The starting design was an 86-residue minibinder that laid its first and third helices against a bacterial AHH domain-containing protein.

Target sequence: MDTMQGYQRQHIIPYSLREHPIFVESGMSINGASNMMYLPVAEGIDPNPDLGLHKGWTAEHSAYKQMMEGELDRLARRANVEGWDYRRIQQDILDLQRNTRKGFQSGQLTCA

Starting binder sequence: LSLFEIFLIITNFLANNSDKFEDADEFEAEALSILDSAFASLASSLASSSSATAEDLELLKEDYEIFRRAIVRFFREYRRRRRRRQ

Backbone model:
């Protein structure tokens, strides 16, 4: 458990969603490296001005958590309809994690 | 426009405008308007496809309802938090 001055470690898929059926079916660890990133807690800490900030993430009902739950629900529906095997489920979750990380890195996402 | 891009747009709107609306009903109406506009665009693209089926349209309707429910969940909590601050 390493922390950096002025940064907080962030679950890309929030920890509260670790028991979501599609995530469980993937067999992936919620604490795996693909699901982790560091976000600065204030402007000026990271040299990238576009990087999203970790502004004291409120617990269960933040915009990010609610919309990520929706995204996982959508993936679960598609996996069921299209008959995805576990490997395809893992790949789509990895894609979601990668694309979401890019969203924070580009400033398209901030935590609330 | 992709479904992931809709996820980004809505999430960013909710996160960055939570303190910019005095009227929670107005804030919710704007979020839903953004969602409706994005899905109207997707529906139009799907309707233009020669390979689109009734099942494709039904899946799109389900995607819409899933994101709509997520927005509603956000606003239930948003209103609850604002009442506590008063």
């Amino acid at each position: 458990m390493d922390t950096m001055q002025g940064y907080q470690r962030q679950h890309i898929i929030p920890y509260s969603l670790r028991e979501h059926p599609i995530f469980v079916e993937s067999g992936m660890s919620i604490n795996g490296a693909s699901n982790m990133m560091y976000l600065p807690v204030a402007e000026g800490i990271d040299p990238n001005p576009d990087l999203g900030l970790h502004k004291g993430w409120t617990a269960e009902h933040s915009a990010y958590k609610q919309m990520m739950e929706g995204e996982l629900d959508r993936l679960a529906r598609r996996a069921n309809v299209e008959g995805w095997d576990y490997r395809r489920i893992q790949q789509d979750i990895l894609d979601l994690q990668r694309n979401t990380r890019k969203g924070f890195q580009s400033g398209q996402l901030t935590c609330a | 426009l992709s479904l992931f891009e809709i996820f980004l747009i809505i999430t960013n709107f909710l996160a960055n405008n939570s303190d910019k609306f005095e009227d929670a009903d107005e804030f919710e109406a704007e979020a839903l308007s953004i969602l409706d506009s994005a899905f109207a665009s997707l529906a139009s693209s799907l309707a233009s496809s020669s390979s689109a089926t009734a099942e494709d349209l039904e899946l799109l309707k389900e995607d819409y309802e899933i994101f709509r429910r997520a927005i509603v969940r956000f606003f239930r909590e948003y209103r609850r938090r604002r009442r506590r601050r008063q």

On the binder's first helix, Phe4 rested on target Leu96, Asn99 and Thr100, while Phe7, Ile10, Thr11 and Leu14 gathered around target Met67. The third helix ran along the target helix bearing that methionine, touching it with Phe67 and Ala70. Binder Glu62, Asp63 and Arg73 formed salt bridges with target Arg77, Arg78 and Glu69, respectively.

All structures and binding outcomes described here were predicted computationally, not measured. Each mutant was compared with the parent sequence, meaning the best design up to that point, and mutations always refer to the binder.

For Glu62Asn + Arg73Gln, the prediction was weaker binding than the parent's. Asn62 still lay against target Arg77 but had no charge to pair with it. Gln73 only grazed target Gln66, losing the arginine's hydrogen bonds there and its salt bridge to target Glu69. The lost polar contacts probably outweighed a new one between binder Ala15 and target Glu60.

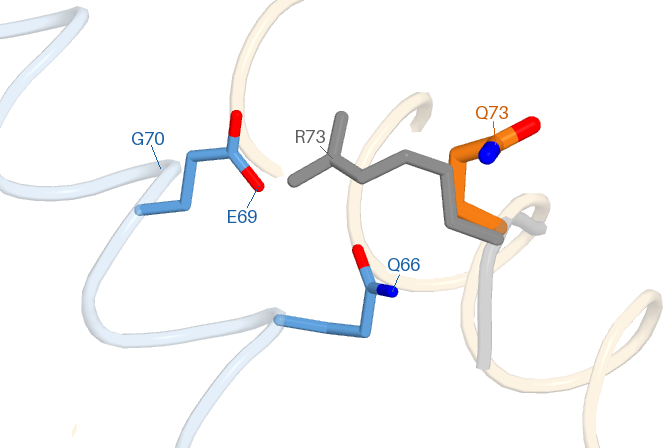
Arg73Gln near target Gln66, Glu69 and Gly70, with the old side chain in gray, the new one in orange and target residues in blue. In every panel, a dashed line is a polar contact in that particular model; the text follows the consensus of the predictions, so the two can differ.

With Phe4Tyr + Glu62Gln introduced, predicted affinity fell sharply. The mutant could not be placed reliably on the target, so only the old contacts offered clues. Tyrosine added a hydroxyl to a ring that had nestled against target Leu96, and glutamine removed the charge facing target Arg77. Either might have contributed.

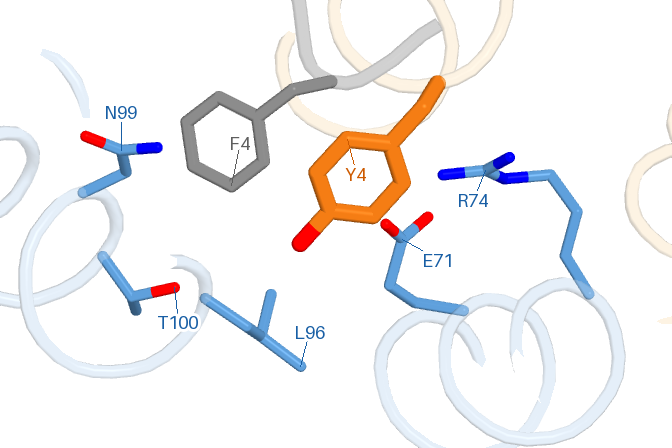
Phe4Tyr, overlaid on the parent's pose, with target Leu96, Asn99 and Thr100.

The effect of Asn12Val + Asp63His on modelled binding was severely detrimental, and no dependable complex emerged. Binder Asn12 had only brushed the target loop at Gln108 to Thr110, whereas Asp63 had sat by target Arg74 and paired with Arg78. Histidine, being mostly uncharged, was probably a poor substitute between two arginines, although the valine could also have mattered.

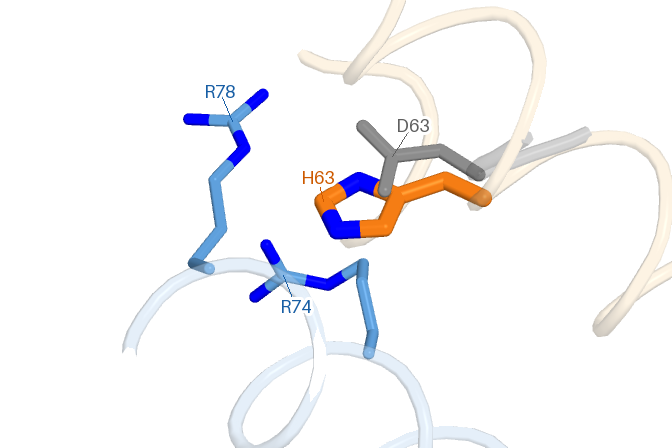
Asp63His, overlaid on the parent's pose, with target Arg74 and Arg78.

With Phe4His + Ala15Leu + Ala70Met + Glu77Ala, the binder was predicted to hold the target far less tightly, and its position was uncertain. Histidine made the ring facing target Leu96 more polar, while methionine added bulk where binder Ala70 had already touched target Met67. Binder Ala15 and Glu77 had made little or no contact.

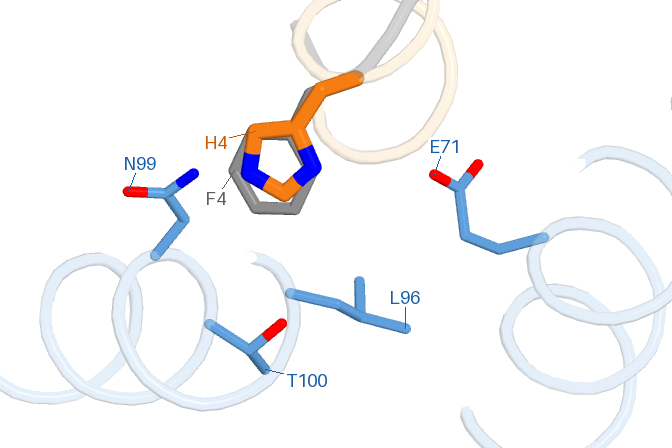
Phe4His, overlaid on the parent's pose, with target Leu96, Asn99 and Thr100.

Between the parent and Ile10Phe + Thr11Arg + Glu62Gln + Phe74Ile, the better predicted binder was the parent, by a wide margin. The mutant had no convincing pose. Binder Thr11 had been surrounded by target Tyr64, Met67 and Leu109, a nonpolar setting likely to penalize arginine's charge. The other mutations enlarged a neighbor of target Met67, neutralized the partner of target Arg77 and removed a ring from target Ser62, Ala63 and Gln66.

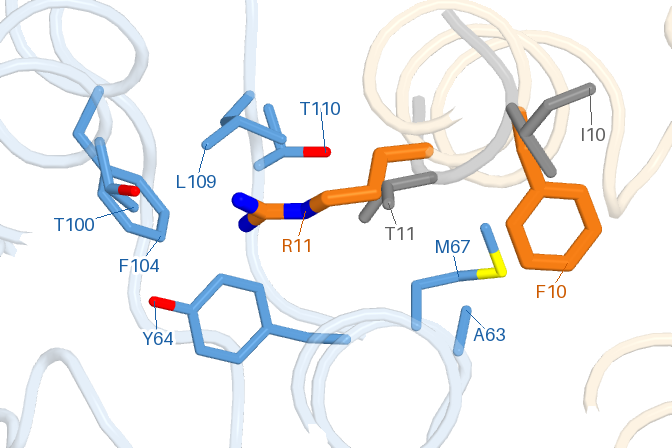
Thr11Arg and Ile10Phe, overlaid on the parent's pose, with target Tyr64, Met67 and Leu109.

Phe7Ile + Leu14Phe + Leu59Ile + Phe67Asn received a prediction of greatly weakened binding, with no reliable placement. Binder Phe7 and Phe67 had both covered target Met67 and Glu71, so replacing them together plausibly stripped the center of the interface. The changes at binder positions 14 and 59, facing target Ala63 and Val81, could not be judged separately.

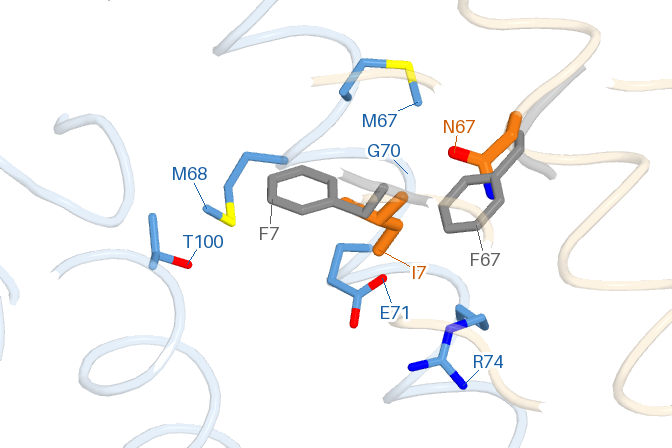
Phe7Ile and Phe67Asn, overlaid on the parent's pose, with target Met67, Met68, Gly70 and Glu71.

Once Phe4Trp + Asp63Gly + Phe67Lys + Arg80Lys was introduced, computed affinity dropped steeply and the pose became unreliable. Binder Arg80 had made no lasting contact, but the other three residues had. Tryptophan may have crowded the site at target Leu96, glycine gave up a salt bridge and tends to loosen helices, and lysine put a charge where a ring had covered target Met67.

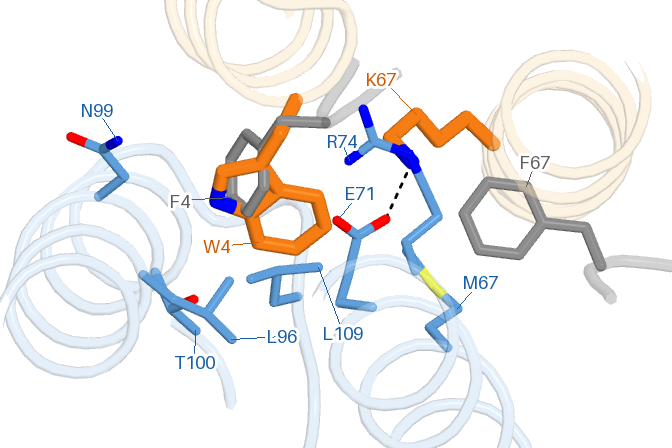
Phe4Trp and Phe67Lys with target Met67, Glu71, Leu96 and Thr100.

The predicted effect of Leu59Glu + Ile71Trp was strongly unfavorable, leaving no trustworthy complex. Glutamate replaced a hydrophobic contact with target Val81. Binder Ile71 had hardly reached target Met67, so its contacts explained little, though a bulky tryptophan might have disturbed the packing of the binder's own helices.

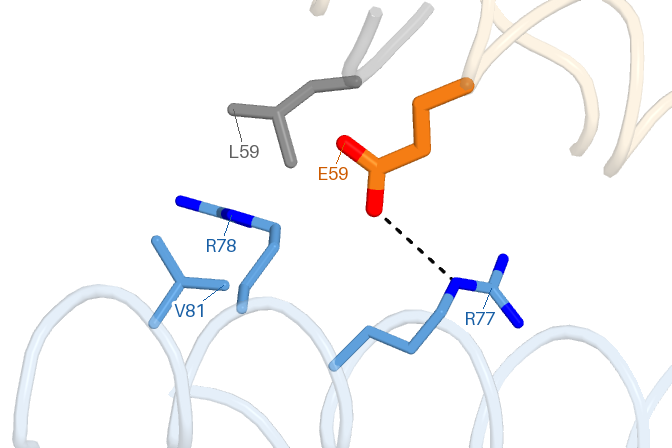
Leu59Glu with target Arg77, Arg78 and Val81.

With Leu14Phe + Arg73Ser, the binder was expected to bind much less tightly, and it found no clear position. Serine was presumably too short to reproduce the arginine's bonds to target Gln66 and Glu69. Phenylalanine may also have been too large for the space by target Ala63 and Met67.

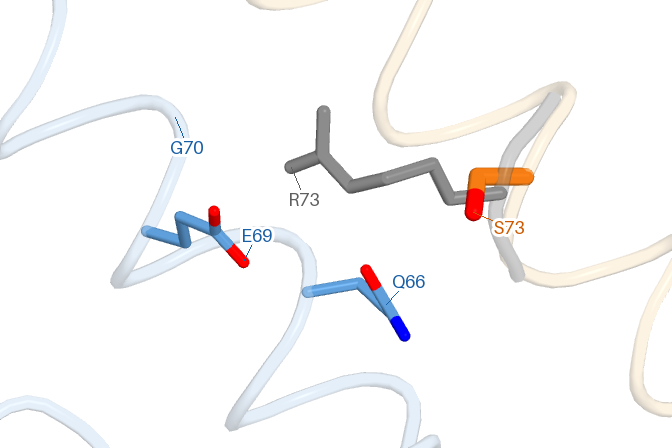
Arg73Ser, overlaid on the parent's pose, with target Gln66, Glu69 and Gly70.

Of the parent and Leu8Ile + Thr11Asp + Asn12Gln + Ile66Val, the parent was by far the better predicted binder. Asp11 hydrogen-bonded to the backbone of target Tyr64 and still touched Leu109, but no longer packed on Tyr64 or Met67. Binder Leu14 also left target Met67, and Val66 lost target Asp73. Ile8 kept the old contacts, Gln12 met target Gln108, and binder Asp63 gained a salt bridge to target Arg77. These gains apparently could not offset thinner packing and a charge in a nonpolar site.

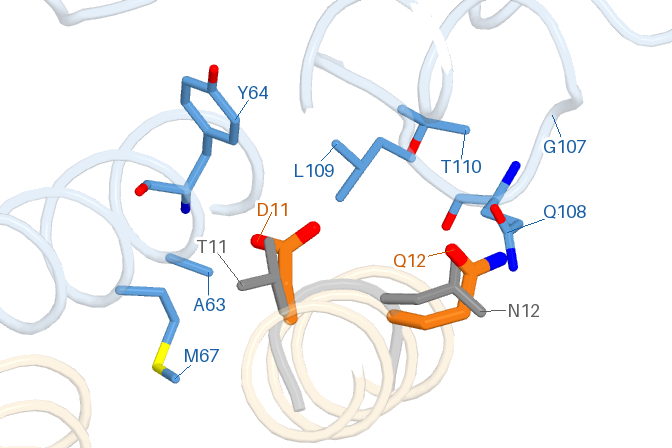
Thr11Asp and Asn12Gln with target Tyr64, Met67, Gln108 and Leu109.

For Leu3Val + Leu8Val, the prediction was improved binding, and this mutant became the parent sequence. Both valines kept the leucines' partners: target Arg74 for position 3, and target Gln108 and Leu109 for position 8. Binder Asn12 now hydrogen-bonded to the backbone of target Gln108 and Thr110. The shorter side chains may have let the first helix settle closer to that loop.

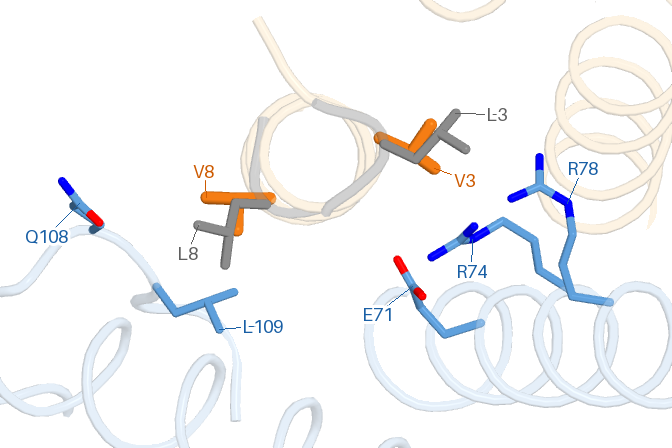
Leu8Val and Leu3Val with target Arg74, Gln108 and Leu109.

With Ile10Ala + Thr11Lys + Phe67Tyr + Glu77Asp added to this new parent, predicted affinity fell a long way and no credible pose remained. Lysine was another charge aimed at target Tyr64 and Leu109. Around target Met67, alanine removed hydrophobic surface and tyrosine added a hydroxyl, while aspartate shortened a side chain that now touched target His61. Any of these could have been costly.

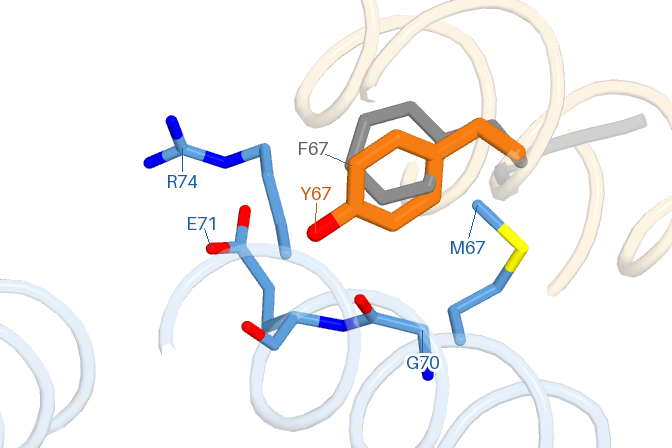
Phe67Tyr, overlaid on the parent's pose, with target Met67, Gly70 and Glu71.

The effect of Phe4Ala + Ala70Ile on computed binding was heavily detrimental, and the complex was poorly defined. Alanine probably left the site at target Leu96, Asn99 and Thr100 unfilled. Isoleucine posed the opposite risk, forcing a branched side chain into the space a methyl group had occupied beside target Met67.

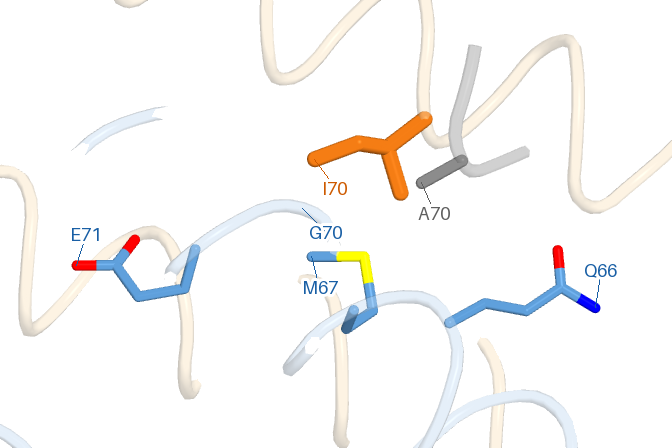
Ala70Ile with target Gln66, Met67, Gly70 and Glu71.

With Glu5Asp + Asn16Arg + Phe67Met + Arg76Glu, the binder was predicted to bind about as tightly as the parent, which was retained. Binder positions 5 and 76 stayed clear of the target. Arg16 exchanged a hydrogen bond to target Thr110 for one to the backbone of target Gly107. The new methionine kept contact with target Met67 but lost Gly70 and Glu71, suggesting that a hydrophobic side chain could serve here without a ring. Elsewhere, binder Ile71 reached target Met67 and binder Glu77 bonded to target Gln66, perhaps balancing the bonds lost from binder Asn12 to target Thr110 and from binder Asp63 to target Arg74.

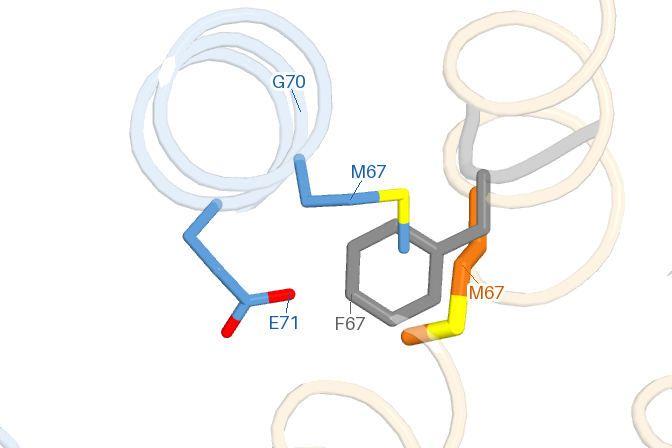
Phe67Met with target Met67, Gly70 and Glu71.

Between the parent and Val8Ile + Glu62Asp, neither was clearly the better predicted binder, so the parent stayed. Ile8 touched target Gln108 and Leu109 just as valine had. Binder Glu62 had drifted almost out of reach of target Arg77 in this parent, and Asp62 restored the salt bridge. The lack of a net gain suggested that this bridge was worth little alone, or that isoleucine offset it.

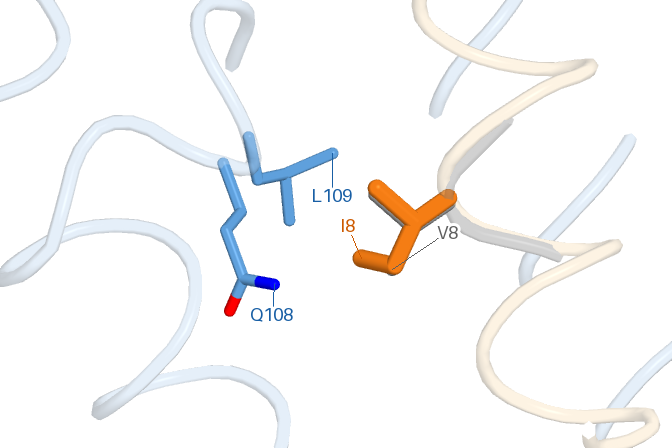
Val8Ile with target Gln108 and Leu109.

Phe7Tyr + Glu55Arg + Arg73Phe + Glu77Pro gave a prediction of much weaker binding, without a dependable pose. Tyrosine brought a hydroxyl toward target Met67 and Met68, and phenylalanine could not replace the arginine's polar bonds to target Gln66 and Glu69. Proline may have distorted the binder's third helix. Binder Glu55 had only skimmed target Val81.

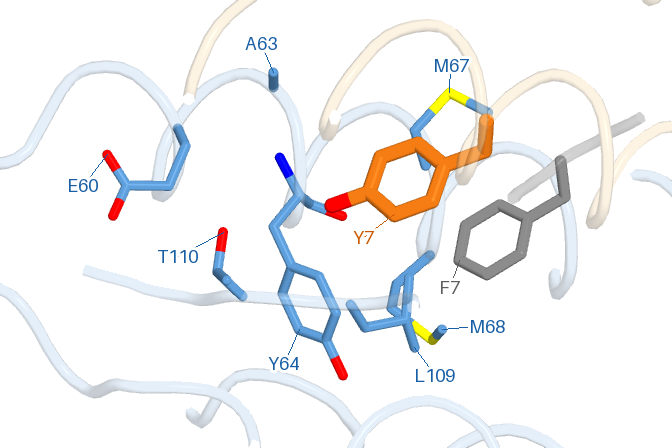
Phe7Tyr with target Tyr64, Met67, Met68 and Leu109.

With Val8Glu + Thr11Phe + Glu62Asp + Arg81His introduced, predicted affinity rose, and the mutant replaced the parent. Phe11 gave up threonine's contact with target Met67 but kept Tyr64 and Leu109 and reached Ala63, Phe104 and Cys111, apparently filling a hydrophobic pocket. Glu8 still touched target Leu109, Asp62 paired with target Arg77, and His81 lay against target Trp57. Binder Phe7 also gained target Leu109, and binder Asn16 shifted its hydrogen bonding to the backbone of target Thr110 and Ala112, while binder Leu14 lost target Met67. The new ring was a plausible source of the gain, but it was never tested alone.

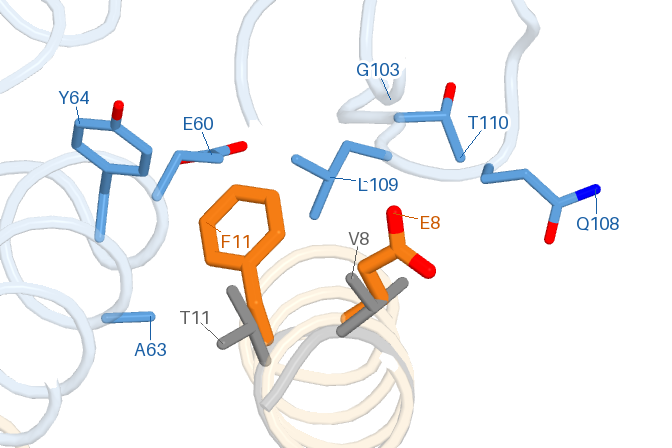
Thr11Phe and Val8Glu with target Ala63, Tyr64, Gln108 and Leu109.

This mutant was the best design overall, with a confidently modelled interface and better predicted binding than the starting design. Relative to the start, it carried Leu3Val + Leu8Glu + Thr11Phe + Glu62Asp + Arg81His.

Final binder sequence: LSVFEIFEIIFNFLANNSDKFEDADEFEAEALSILDSAFASLASSLASSSSATAEDLELLKDDYEIFRRAIVRFFREYRRHRRRRQ

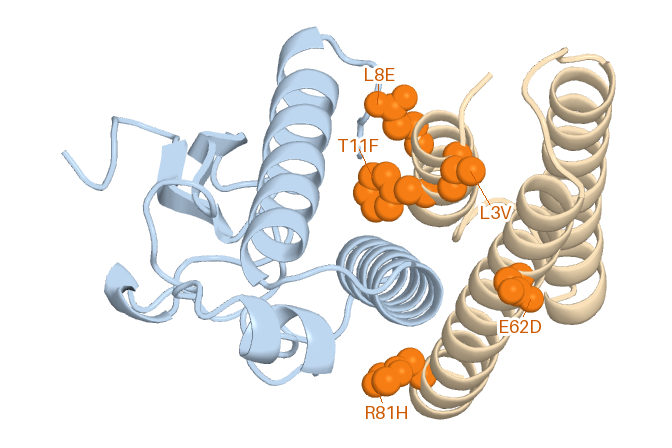
The final complex, with the target in pale blue, the binder in pale orange and side chains that differ from the start as orange spheres.

Because every mutant combined several mutations, the preferences of single positions remained inferences. The predictions favored a hydrophobic center, with binder Phe7, Ile10, Phe67 and a small Ala70 around target Met67, Phe4 against target Leu96, and Phe11 between target Tyr64, Phe104 and Leu109. Binder Leu14, Leu59, Ile66 and Phe74 extended this packing. Position 8 accepted varied side chains, and methionine was tolerated at 67.

Around that center, the predictions favored polar residues matched to their partners: binder Asn12 and Asn16 for the backbone of the target loop from Gln108 to Ala112, acids at binder positions 62 and 63 for target Arg74, Arg77 and Arg78, and binder Arg73 for target Gln66 and Glu69. They argued against replacing binder Phe4, Phe7 or Arg73, removing those acids, putting a charge at position 11 or a polar group at 67, and enlarging Ala70.